The starting design is an 80-residue minibinder of two helices, and its target is a DUF1877 family protein from Chlorobiales. As it stands, the binder has no dependable placement on the target. All structures and binding outcomes here come from computation, and none has been measured.

Target: MTVTHIRLDDLNPLHRELPIYRTGQLGAVRLSDGEYRLYDSLEIPAHDHAALFHYGVIERLNALPFISESNNGLDSWDEAFLPSGAIGKMIEMIDGCIEGISGKTPEKVMLGWQDDPERIAWWREVNPDRTIAFLRKLKDFAAKAANGGYDLEFIL

Starting design: SRRRRELEEELERLEEASKEAKEQFKARLEQLEEDLAHSDDKEAAQAAIDMAEFGYKDIQIAFRKAINEVEEQLVELQRQ

Structure prediction before any mutation:
């Protein structure tokens, strides 16, 4: 039985259409607005999306008091919101994540597989330095949002 | 003006479509979870749930971007 291993390529439009090609978004919002306006946004590229789950960043952040319709925080099917007052703690947690990632080497991450009609394993390489750079961008975005009195919206 | 009215109608349509997409997804999720409960292949049934959730989150991002773009145009129009 031959397994075809396919490396996910961010520059290939056909790969970007695959269900296992995952991106996300952070938004600066005001929960008090009701039908809230998006005041700023930060895209989570597919590499960093996979990295945030792989390094356990999402799992750690999910201890924060997220608000979602399903009440499952970042594990919910809907968007999850973090009140402005909790952003400081999120930034501290991200600092801890950066420390834990520092010094690691790139790792091969399995994104998903197809068993029928043929076996295909989809993977990407997760780069620790790219992840740390993204986490710093995330911290900067979050700090700006907190300074402006905004809440954060997560769509993962 | 005609331009403002067109943008307001588009915004209303996008917001209604977004709400409808959310309700359709919730109904689909309920069905997929019922399928999981009765499935002989729990892993396949769970994968179907995961794929549906991934698709919906992509739709959420698309609606957020489209709505924000229309709102930005309305704000700019008011400055004139």

Each candidate is made from the reference, the best design so far, and compared with it.

## Candidate 1: K26G+K65R

With K26G+K65R in place, the target is predicted to be engaged less well than by the reference. The edits remove a lysine side chain from helix 1 and exchange one positive residue for another in helix 2. Neither design settles on the target, so contacts cannot explain the difference.

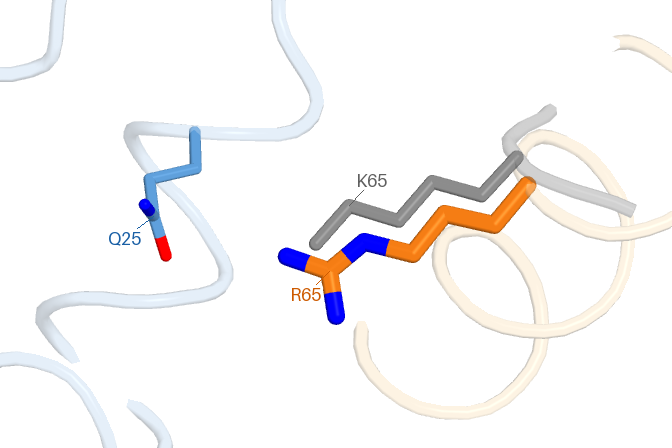
K65R near target Q25, with the old binder overlaid on the new pose; close-ups show old side chains in gray, new ones in orange and target residues in blue. The close-ups each come from a single predicted structure, whose polar contacts are dashed; a bond that most other predictions lack is treated as absent in the text.

## Candidate 2: K22E+N68Q

So, K22E+N68Q versus the reference: the variant is expected to bind more weakly. A charge is reversed in helix 1 and an amide side chain lengthened in helix 2. The placement remains uncertain, and we cannot blame either edit alone.

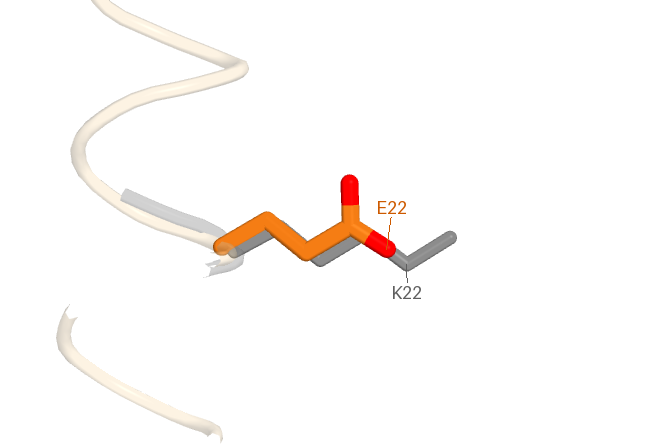
K22E, with the old binder overlaid on the new pose and no target residue near enough to draw.

## Candidate 3: K26G+D58V

K26G+D58V, compared with the reference, is predicted to reduce affinity. Each helix loses a charge, and there is still no reliable interface to read. Glycine tends to loosen helices, which might contribute both here and in candidate 1, but K26G is never tested alone.

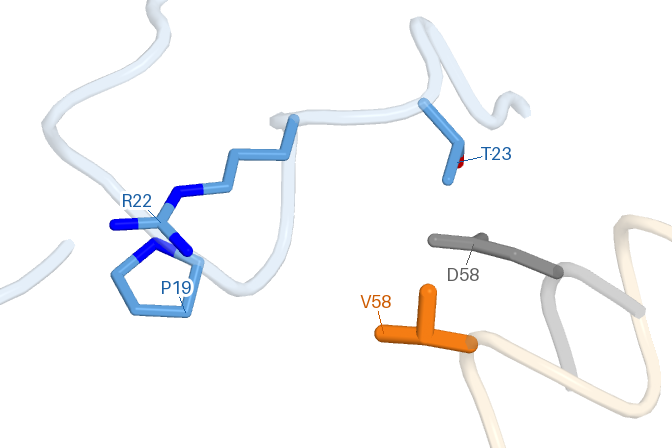
D58V with target P19, R22 and T23.

## Candidate 4: E53I

What happens to predicted binding with E53I is that it rises sharply. The binder now takes a definite position, with I53 of helix 2 resting against target W77. A tryptophan offers a broad nonpolar face, which plausibly suits isoleucine better than a glutamate that prefers to stay in water. This design becomes the reference.

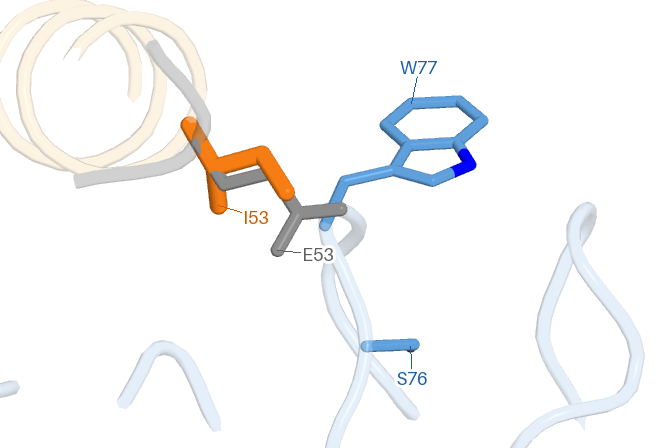
E53I with target S76 and W77.

## Candidate 5: F54L

Swapped into the reference, F54L severely impairs modelled binding. In helix 2, F54 lies against target P19 and R22, and a backbone hydrogen bond links it to R22. Leucine keeps only the packing on R22, and binder I61 also loses touch with target Q25. The flat ring seems to span proline and arginine in a way leucine cannot.

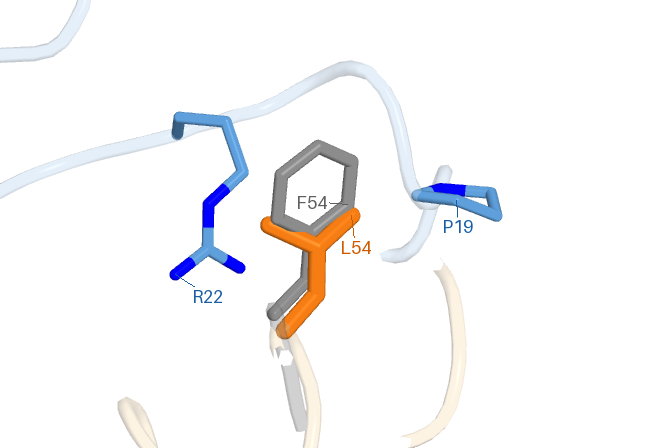
F54L with target P19 and R22.

## Candidate 6: A66P

With A66P in place, the target is predicted to be engaged far less well. A66 makes no lasting contact with the target, yet the variant has no dependable placement. The likely cause lies within the binder: proline lacks a backbone NH and can kink helix 2.

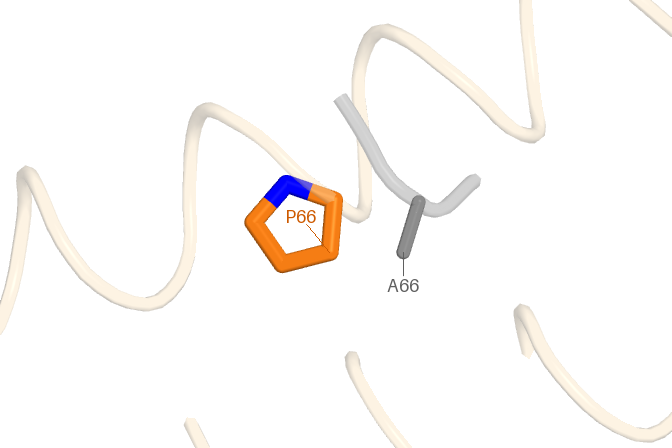
A66P, with no target residue near enough to draw.

## Candidate 7: I61Y

So, I61Y versus the reference: the variant is expected to bind much more weakly. I61, midway along helix 2, nestles against target G24, Q25 and I155. With tyrosine the binder no longer settles, which suggests that this spot on the target's strands has too little room for a long ring with a polar tip.

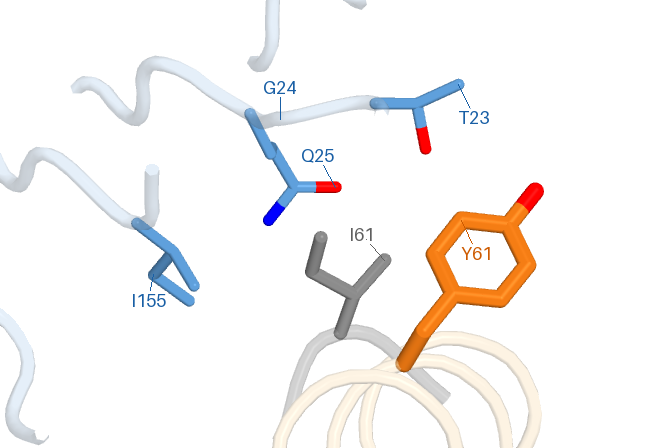
I61Y with target T23, G24, Q25 and I155, the variant overlaid on the earlier design's pose.

## Candidate 8: D58L

D58L, compared with the reference, is predicted to reduce affinity greatly. D58 in helix 2 forms a salt bridge with target R22. Leucine is similar in shape but uncharged, and the placement becomes uncertain. We infer that the arginine needs its acidic partner.

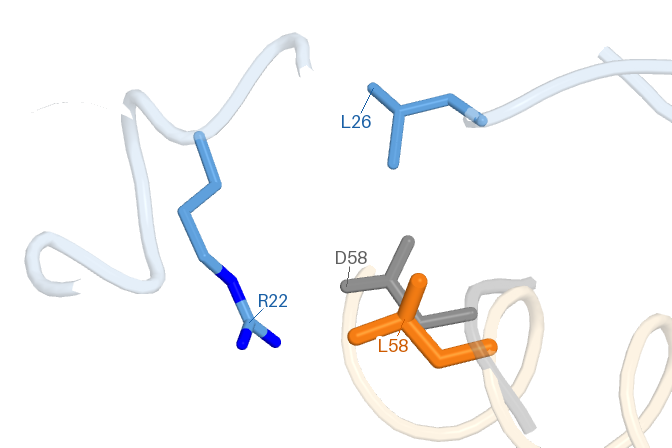
D58L with target R22 and L26.

## Candidate 9: E71N+E72N

What happens to modelled binding with E71N+E72N is that it goes up substantially. Late in helix 2, E71 packs against target R37 and forms a salt bridge with it; N71 instead hydrogen-bonds to the backbone of target L38. Position 72 has no lasting contact either way.

Binder R64 gains packing against target Q25, L38 and I155, while binder N68 leaves L38 and binder K19 loses its salt bridge to target E35. A closer seating of helix 2 may outweigh the lost salt bridges, though we cannot divide the credit between the edits. Both are carried forward.

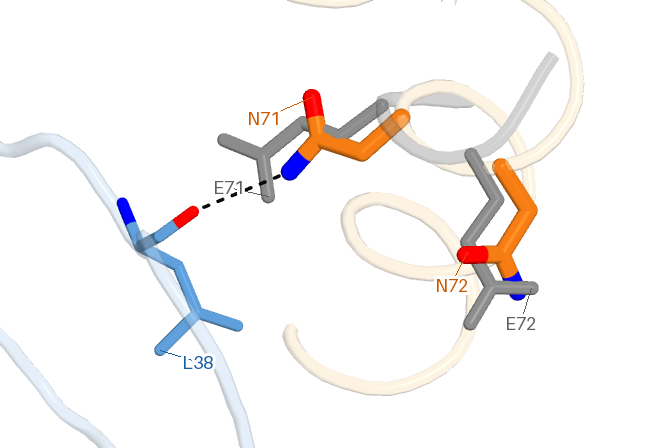
E71N+E72N with target L38, the old binder overlaid on the new pose.

## Candidate 10: F25W+Q60V

Swapped into the reference, F25W+Q60V badly impairs predicted binding. Either ring at binder position 25, in helix 1, meets target W77, and either residue at 60, in helix 2, only grazes target E79 and I155. The losses come elsewhere: binder F54 leaves target P19, binder R64 leaves target Q25, and binder Y56 loses its hydrogen bond to E79. The larger ring or the branched valine may shift the fit.

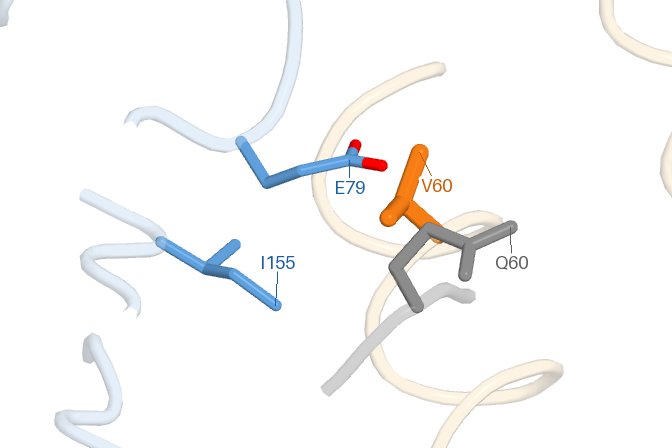
Q60V with target E79 and I155.

## Candidate 11: K57L+K65R

With K57L+K65R in place, the target is predicted to be engaged far more poorly. Both positions are in helix 2. K57 packs against target W77 and L156 and hydrogen-bonds to the backbones of S76 and L156, while K65 forms a salt bridge with target E43. The variant has no reliable placement. Arginine keeps the charge, whereas leucine has no side-chain hydrogen-bond donor, so K57L is the likelier cause, although it is not isolated.

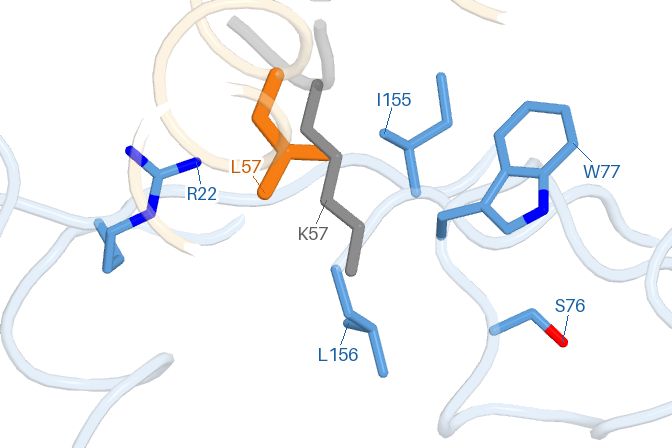
K57L with target R22, S76, W77, I155 and L156, the variant overlaid on the earlier design's pose.

## Candidate 12: Q60L

So, Q60L versus the reference: the variant is expected to bind more weakly. Leucine packs against target E79 and I155, which glutamine only brushes, and binder N68 regains target L38. However, binder Y56 loses its hydrogen bond to E79, and binder R64 comes away from target Q25 and L38. Valine at 60 also accompanies loss of that hydrogen bond, so a nonpolar neighbour may disturb the surroundings of E79.

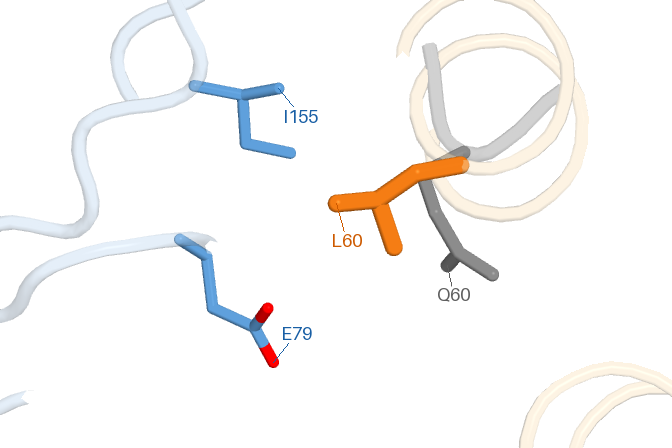
Q60L with target E79 and I155.

## Candidate 13: Y56A+K65L

Y56A+K65L, compared with the reference, is predicted to reduce affinity steeply. Y56 in helix 2 lays its ring against target W77 and hydrogen-bonds to E79, and alanine can replace neither role. K65L removes the charge that pairs with target E43. The binder no longer settles, and either loss could be responsible.

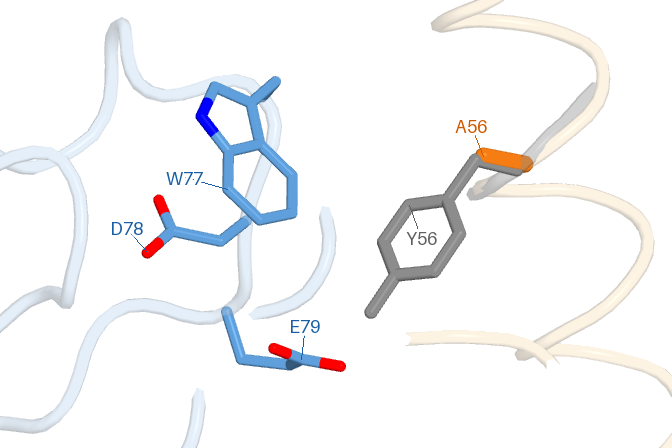
Y56A with target W77, D78 and E79, the variant overlaid on the earlier design's pose.

## Candidate 14: F54A+Q60L

What happens to predicted binding with F54A+Q60L is that it goes down. A54 retains the packing and backbone hydrogen bond with target R22 but misses P19. L60 again meets target E79 and I155, binder Y56 again loses its hydrogen bond, and binder R64 leaves target Q25 and I155.

Q60L is unfavorable by itself, so the cost of alanine is unclear. The drop is milder than with F54L, made on an earlier reference, and the contacts do not explain why.

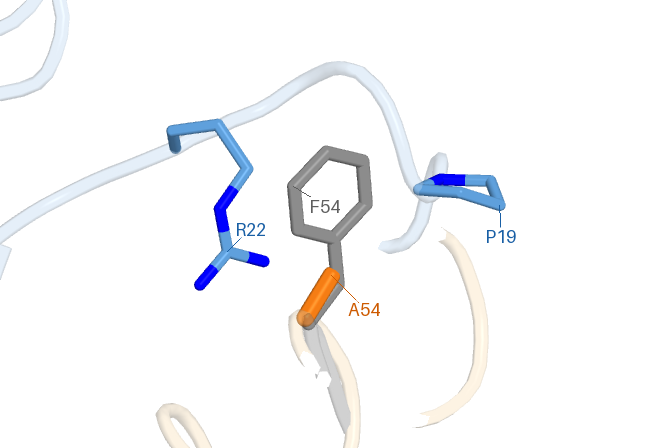
F54A with target P19 and R22.

## Candidate 15: D50K

Swapped into the reference, D50K leaves modelled binding about the same. Neither residue at this helix 2 position makes a lasting target contact, which probably explains why a charge reversal is tolerated. The reference keeps D50.

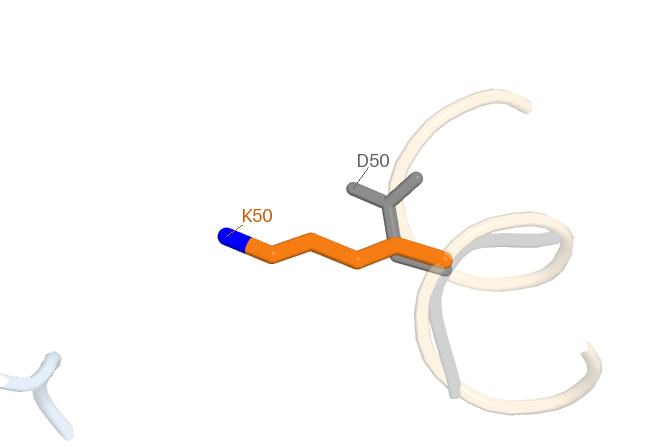
D50K, with no target residue near enough to draw.

## Candidate 16: A17G+N68M

With A17G+N68M in place, the target is predicted to be engaged better than by the reference. N68 in helix 2 only skims target S41, whereas the longer, flexible methionine lies along L38, Y39, D40 and S41. Binder R64 gives up a salt bridge with target E79. Position 17 in helix 1 has no lasting contact before or after, so methionine is the more plausible source of the gain, though it is not tested alone. Both edits are kept.

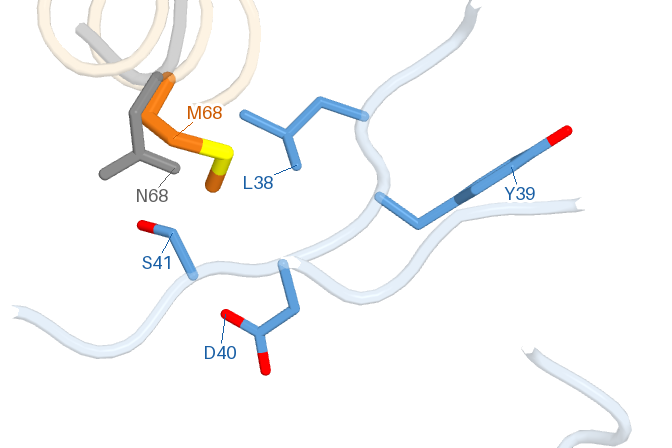
N68M with target L38, Y39, D40 and S41.

## What the target wants

The best design overall carries A17G+E53I+N68M+E71N+E72N. It has a confidently modelled interface and is predicted to bind far better than the start.

Final design: SRRRRELEEELERLEEGSKEAKEQFKARLEQLEEDLAHSDDKEAAQAAIDMAIFGYKDIQIAFRKAIMEVNNQLVELQRQ

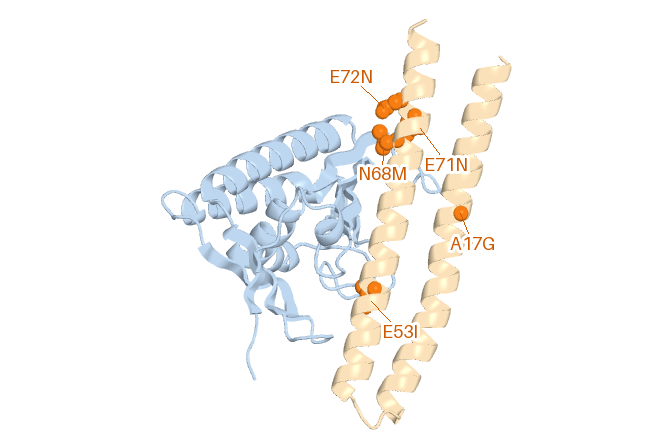
The final complex, with the target pale blue, the binder pale orange and side chains that differ from the start as orange spheres.

The predictions favor covering target W77 with nonpolar surface, supplied by binder F25, L29, I53 and Y56 and the stems of nearby lysines. The clearest single lesson is isoleucine over glutamate at 53. Around this patch, binder K22 forms salt bridges with target E69 and E79, K26 pairs with E69, Y56 hydrogen-bonds to E79, and K57 reaches the backbone of S76.

Along helix 2, they favor an aromatic ring at 54 for target P19 and R22, an acid at 58 for R22, and a compact hydrophobic residue at 61 for G24 and I155. Further on, binder R64 packs against target Q25, Y36, L38 and I155 and pairs with E153. Binder I67, a long nonpolar side chain at 68 and a neutral amide at 71 gather around target L38.

They disfavor proline within helix 2, tyrosine at 61, and leucine at 54, 58 or 60. Removing the polar groups of binder Y56 or K57 also looks risky, although that evidence comes from paired edits.